The target is the bacterial ribonuclease VapC.

Target sequence: MRAVLDVNVLVSALLSRGGTPAQIVSSWLTGEFELVVSEALIAELERALEYPKVRTRIPAEDAAAYVELLREGAVAAADPPMPPRRSPDPGDDYLLALAEAQKAVLVTGDQHLLELVARFPIRTPRAFLEGLQGPSAE

Starting nanobody, numbered sequentially along the chain: EVQLVESGGGLVQTGDSLRLSCAASGSLDQYDVVAWFRQAPGKQRELVARVTSNGKTHYADFAKVRFTISRDTAKQTVYLQMSSLRPEDTAVYYCAVFDELRFYWGQGTQVTVSS

In silico complex, binder last:
């Protein structure tokens, strides 16, 4: 099973110990699914980790190490050029295009993306974690 | 709070081998990931290798052939065996645990490879 995690899921994993995003990243680290990343996704994550309110909670060396874990351990895939307009938020179209190209589930809590679930394999973090049938940790 | 102690660094020549050790104040088996990172002067910390709680390993591309991460369950120690060392391997090597998505770092051990 392949998945793309949106950037907010990846950031939330670091900000909230034991939450659903953190359990998803831990499941990836133990090999329960293949995580797909791209240069656009990593670049957006790096920008998000530099926001002042995130930086005050996550030391710079931890943020860098987290990005390195993702770069080296996830499946690196090319961003499709010119992603089609599909989301009400055009900043999300690259995520849909990446997930579609890689035949991956897009995992997000973003309501704009979740409105597209009838057309694309999109799941909330909780629904995705429950579907893995891996260790359940609250 | 976990405390990590690295050892085994030193000054060596190109082509030499070293084994680095990482010991924790408690059992290393309870952590999601135990990893080696390295940091050369003026650069970011970069992943060298990691091992998960269920024994899966992963290596950075530069390390795949020359380095081996291993665990000794009797000693509760994770090792980094480095072979065919090169001057570009010169760095401070850090042991880290990544547990419940928090990093806990050792103080590092210096590895210096002369030509």

None of these binders has been made or tested, so every structure and binding effect here is a prediction.

The first mutant is R102Y, in the binder's CDR3. The original arginine lies against target R17, putting two positive charges close together. Think of R102Y as a neutral swap for predicted binding, which leaves the starting design as the incumbent. The tyrosine hardly reaches R17. Elsewhere, binder R45 gains contact with target E61, while binder H58 loses target G73 and binder E100 loses its salt bridge to R17. Any relief from charge repulsion may be offset by the lost contacts.

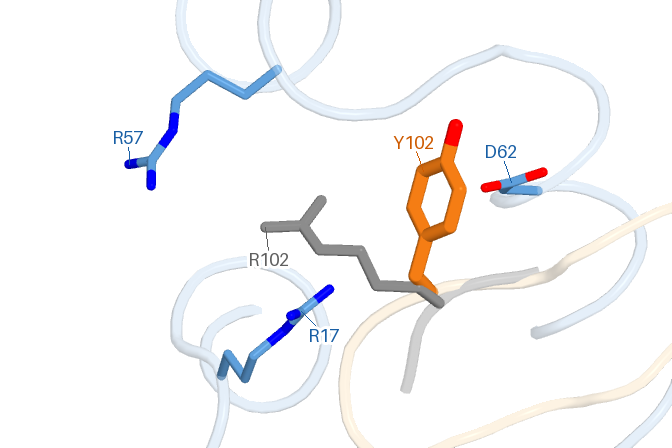
R102Y is shown with target R17, R57 and D62, with the old side chain in gray, the new one in orange and target residues in blue. Here and below, any dashes link polar atoms that lie close in one sampled model; the text goes by what most predictions agree on, which may be fewer bonds.

Next is K56I in CDR2, where the lysine only grazes target T30 and G31. All told, the K56I mutant is predicted to bind the target about as well as the incumbent, and it is not kept. The isoleucine does settle against T30, but that small patch of packing apparently adds little.

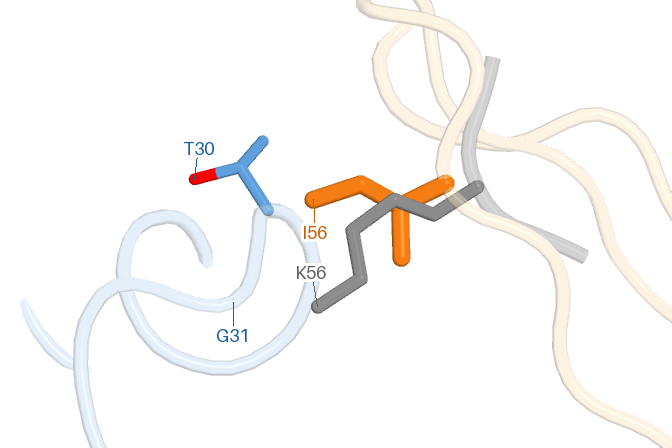
K56I is shown beside target T30 and G31.

H58N changes a CDR2 histidine that hydrogen-bonds to the backbone of target E72 and rests against both E72 and G73. For predicted binding to the target, H58N is beneficial, and this mutant becomes the incumbent. The asparagine keeps the hydrogen bond and the packing at E72 but gives up G73, and the salt bridge from binder E100 to target R17 disappears. A smaller polar group may fit this backbone more comfortably, though the contacts don't really explain the gain.

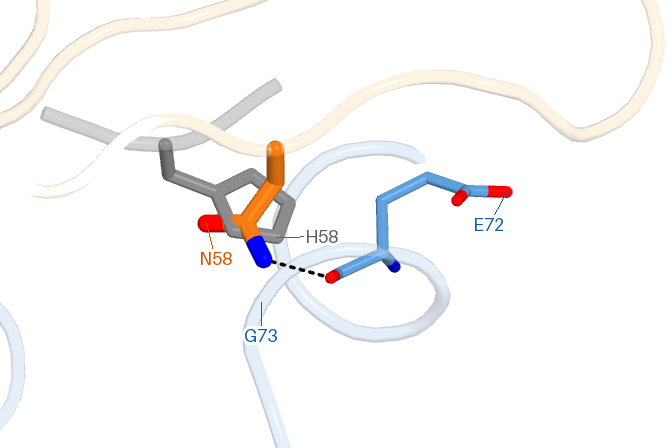
H58N is shown with target E72 and G73.

D32V/F103V alters two loops at once. D32 in CDR1 only brushes target S26 and L29, whereas F103 in CDR3 lies along a target helix, touching D62, A65, Y66 and L69. Think of the pair as a downgrade to predicted binding, so the incumbent stays. V32 now meets L29, but V103 reaches only D62. Binder F98 shifts to target A65 and away from L14, L29 and Y66. Binder D99 gains a salt bridge to target R17, and binder E100 a hydrogen bond to the backbone of target G18. Lost aromatic packing is a plausible cause, but this mutant cannot separate the two swaps.

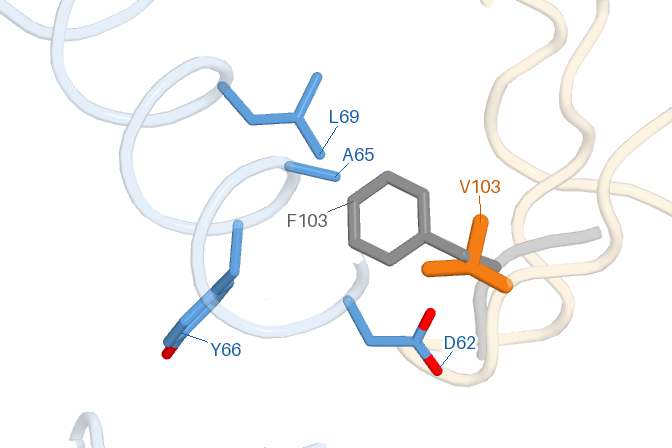
F103V is shown with target D62, A65, Y66 and L69.

Y31F removes the hydroxyl from a CDR1 tyrosine that has no consistent contact with the target. All told, the Y31F mutant binds essentially no differently in the prediction, and the tyrosine stays. The phenylalanine makes no lasting contact either, so the target probably has little way of telling the two apart.

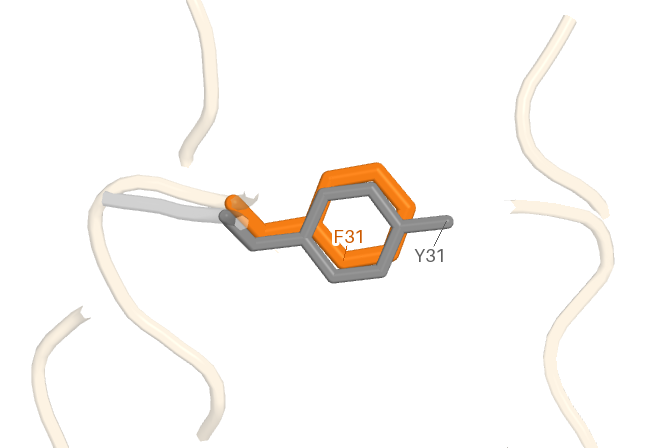
Y31F is shown with no target residue close enough to draw.

V33L lengthens a CDR1 side chain that sits against target L29. For modelled binding, V33L is neutral, and the incumbent keeps its valine. The leucine touches target L69 in place of L29, and binder L101 loses contact with target L14. This looks like a trade of one hydrophobic contact for another.

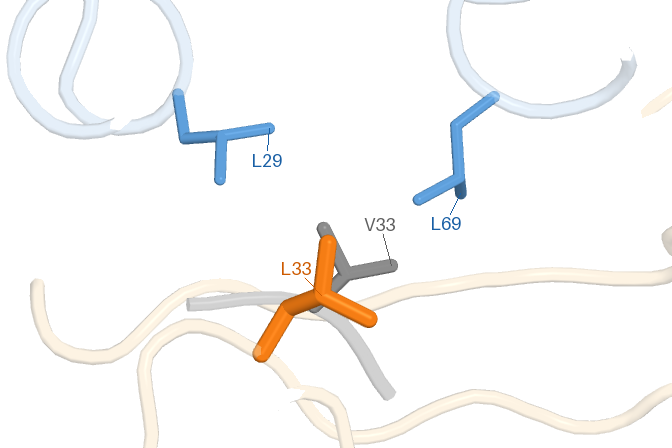
V33L is shown with target L29 and L69.

E100D/R102L returns to the part of CDR3 facing target R17. In the incumbent, E100 barely reaches that arginine, while R102 presses against it with the same charge. Think of E100D/R102L as an upgrade to predicted binding, with both swaps carried forward alongside H58N. D100 remains at the edge of contact, and L102 lies against R17. Arginine has an aliphatic stem, so leucine may keep useful packing while removing the repulsion. That would fit R102Y, which removes the charge but also gives up the packing. Neither swap is tried alone, however, so E100D may share the credit.

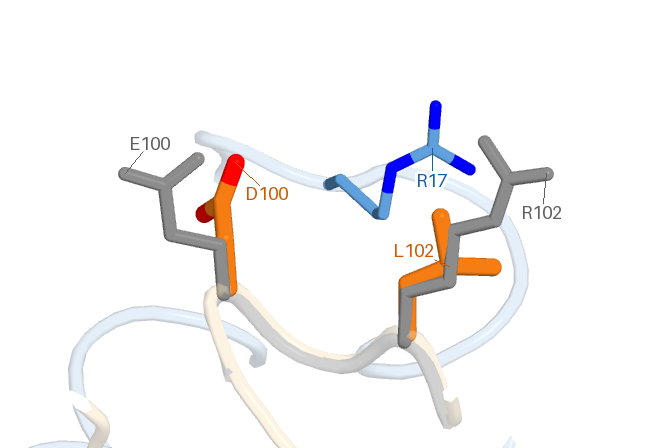
R102L and E100D are shown with target R17.

F103N puts a small polar amide in place of the CDR3 ring that covers target D62, A65, Y66 and L69. All told, the F103N mutant is predicted to bind the target far more weakly, and it is dropped. It cannot be placed on the target with confidence, so there are no reliable new contacts to describe. The likely reason is that asparagine cannot cover this largely nonpolar helix face as phenylalanine does, which also fits the result for D32V/F103V.

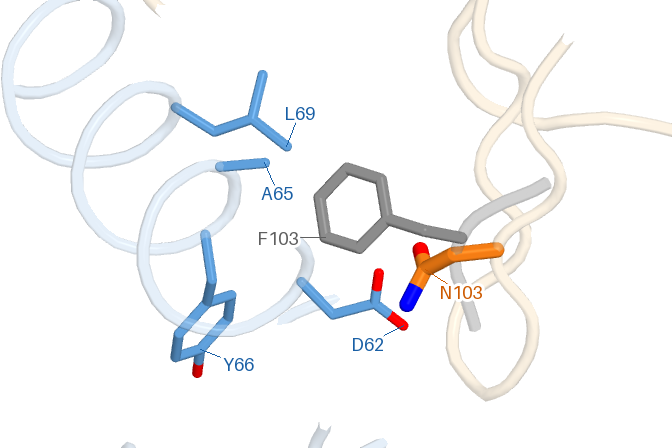
F103N is laid onto the earlier design's pose, with target D62, A65, Y66 and L69.

K56I now comes up on the updated incumbent, where the CDR2 lysine has no stable contact with the target. For computed binding, K56I is again neutral and is left out. The isoleucine finds no regular partner either, although nearby binder N54 gains packing against target T30. Position 56 seems too peripheral for this swap to matter in either background.

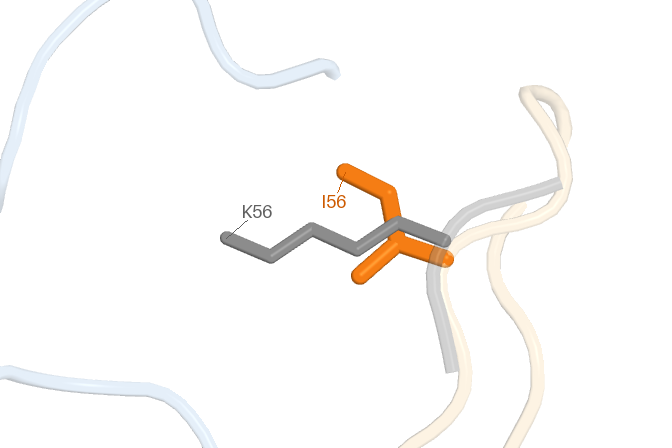
K56I is shown with no target residue near enough to include.

L101M changes a CDR3 leucine nestled among target A13, L14, R17, A22 and V25. Think of L101M as a predicted upgrade to binding, and it joins the incumbent. The methionine keeps all of those neighbors and also reaches target Y66. Its longer, unbranched side chain is more flexible, which probably lets it follow the shape of this mostly hydrophobic pocket more closely.

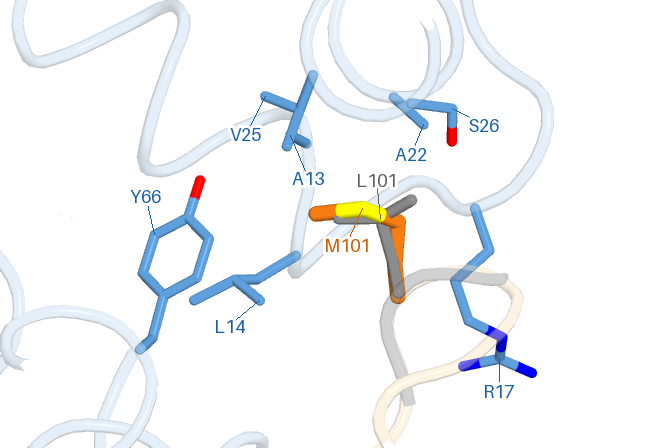
L101M is shown among target A13, L14, R17, A22, V25, S26 and Y66.

V33Y/D100P combines a bulky ring in CDR1 with a proline in CDR3. Beforehand, V33 rests on target L29 and D100 only skims target R17. All told, this mutant is expected to bind the target far more weakly, and neither swap is kept. Y33 touches target L29 and L69, P100 meets target A22, and binder D32 gains a hydrogen bond to target S26 plus packing against S26 and L29. Meanwhile, binder L47 loses its backbone hydrogen bond with target E68 and its contact with L69, and binder M101 loses target A13. The ring may wedge the surfaces out of position, or the proline may distort its loop. Either way, new contacts need not make up for disturbing existing ones.

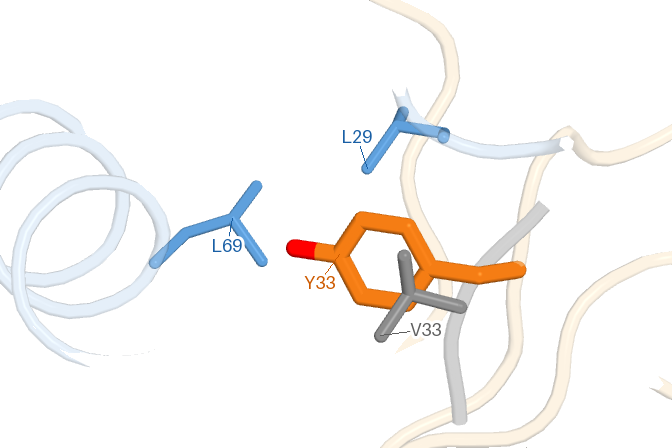
V33Y is shown with target L29 and L69.

V33S replaces the same valine, still against target L29, with a smaller polar residue. For predicted binding, V33S is strongly detrimental, so the valine remains. The serine holds no consistent contact, binder L47 loses its backbone hydrogen bond with target E68, and binder F98 loses target L14. Since leucine is tolerated here and serine is not, position 33 probably needs enough nonpolar bulk to meet the target's leucines and support the surrounding contacts.

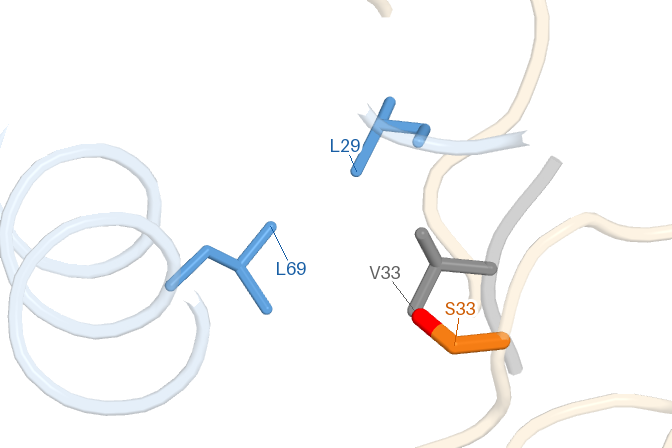
V33S is shown with target L29 and L69.

R50Y/N54V makes two changes in CDR2. R50 has only glancing contact with target L29, L69 and G73, and N54 hydrogen-bonds to the backbone of target T30. Think of R50Y/N54V as an upgrade to modelled binding, and both swaps enter the incumbent. Y50 lies against L69 and hydrogen-bonds to the backbone of L69 and G73, while V54 replaces the bond to T30 with packing. Binder V33 gains target L69 as binder L47 loses it, and binder N58 gains packing against target E72. Tyrosine plausibly suits this helix end by offering a ring to the leucine and a hydroxyl to the backbone, but the gain belongs to the pair.

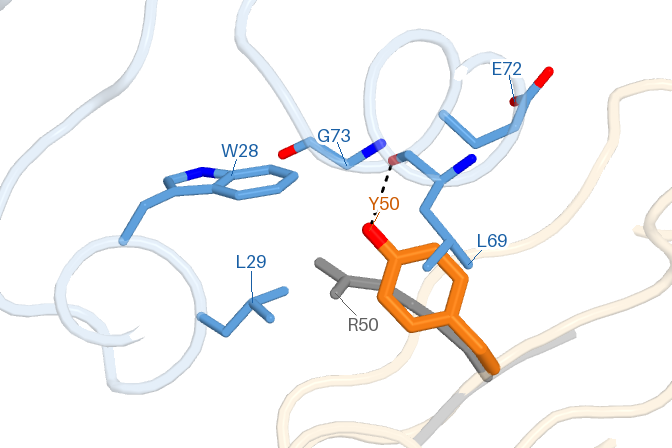
R50Y is shown with target W28, L29, L69, E72 and G73.

D100T replaces the CDR3 aspartate, which scarcely touches target R17, with an uncharged, beta-branched residue. All told, the D100T mutant is predicted to bind the target more weakly, and the aspartate stays. T100 settles against target S26, binder D32 gains a hydrogen bond to that serine, and binder D99 forms a salt bridge with R17. However, binder M101 loses target A13, A22 and V25. The loop seems to shift and draw the methionine partly out of its pocket, so position 100 may matter mainly through loop shape.

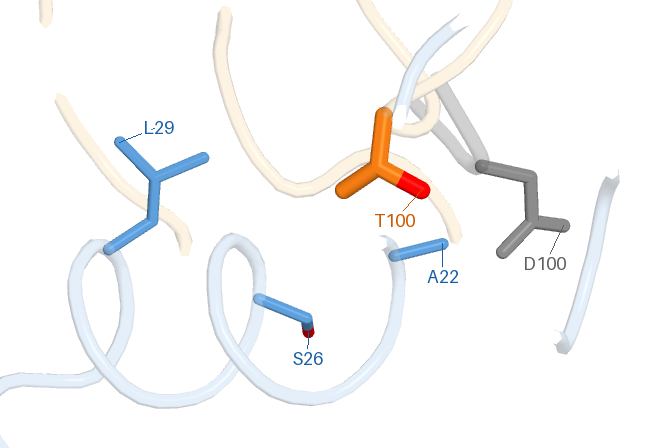
D100T is shown with target A22, S26 and L29.

S53Q lengthens a CDR2 residue that just brushes target T30. For predicted binding, S53Q is neutral, and the incumbent is unchanged. The glutamine also only brushes T30, so its extra reach apparently finds nothing useful.

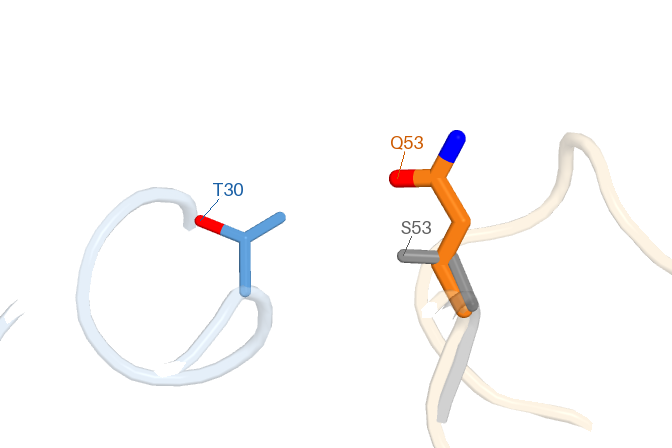
S53Q is shown beside target T30.

The best design overall carries R50Y/N54V/H58N/E100D/L101M/R102L. It is predicted to bind far better than the starting nanobody, and its interface is modelled with confidence.

Final sequence: EVQLVESGGGLVQTGDSLRLSCAASGSLDQYDVVAWFRQAPGKQRELVAYVTSVGKTNYADFAKVRFTISRDTAKQTVYLQMSSLRPEDTAVYYCAVFDDMLFYWGQGTQVTVSS

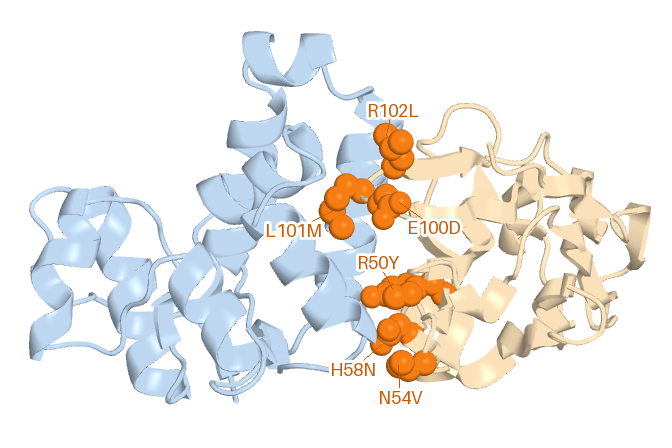
The whole final complex is shown with the target in pale blue, the binder in pale orange and the side chains that differ from the start as orange spheres.

What the predictions favor against VapC is hydrophobic coverage of its helical surface, led by CDR3. Keep binder F103 along target D62, A65, Y66 and L69, and binder F98 against target L14, L29, Y66 and L69, although F98 is never swapped directly. At binder position 101, flexible methionine is favored in the pocket formed by target A13, L14, R17, A22 and V25, even though its extra contact with Y66 is absent from the final model. Binder position 33 calls for a medium-sized nonpolar side chain such as valine or leucine.

Around that core, the predictions favor binder L102 against target R17, paired with D100. In CDR2 they favor asparagine at 58 beside target E72 and G73, plus the pairing of Y50, which bonds to the target backbone, with V54 against target T30. The unchanged framework makes contacts too: binder F37 and W105 rest on target A65, W105 hydrogen-bonds to target D62, binder R45 forms a salt bridge with target E61, and binder L47 meets target E68 and E72.

The predictions argue against small polar residues at binder positions 33 and 103, against threonine at 100, and against the D32V/F103V and V33Y/D100P combinations. The swaps tried at binder positions 31, 53 and 56 make little predicted difference. Be wary of any swap that gains a hydrogen bond or salt bridge at the rim while pulling binder F98 or M101 away from its hydrophobic partners.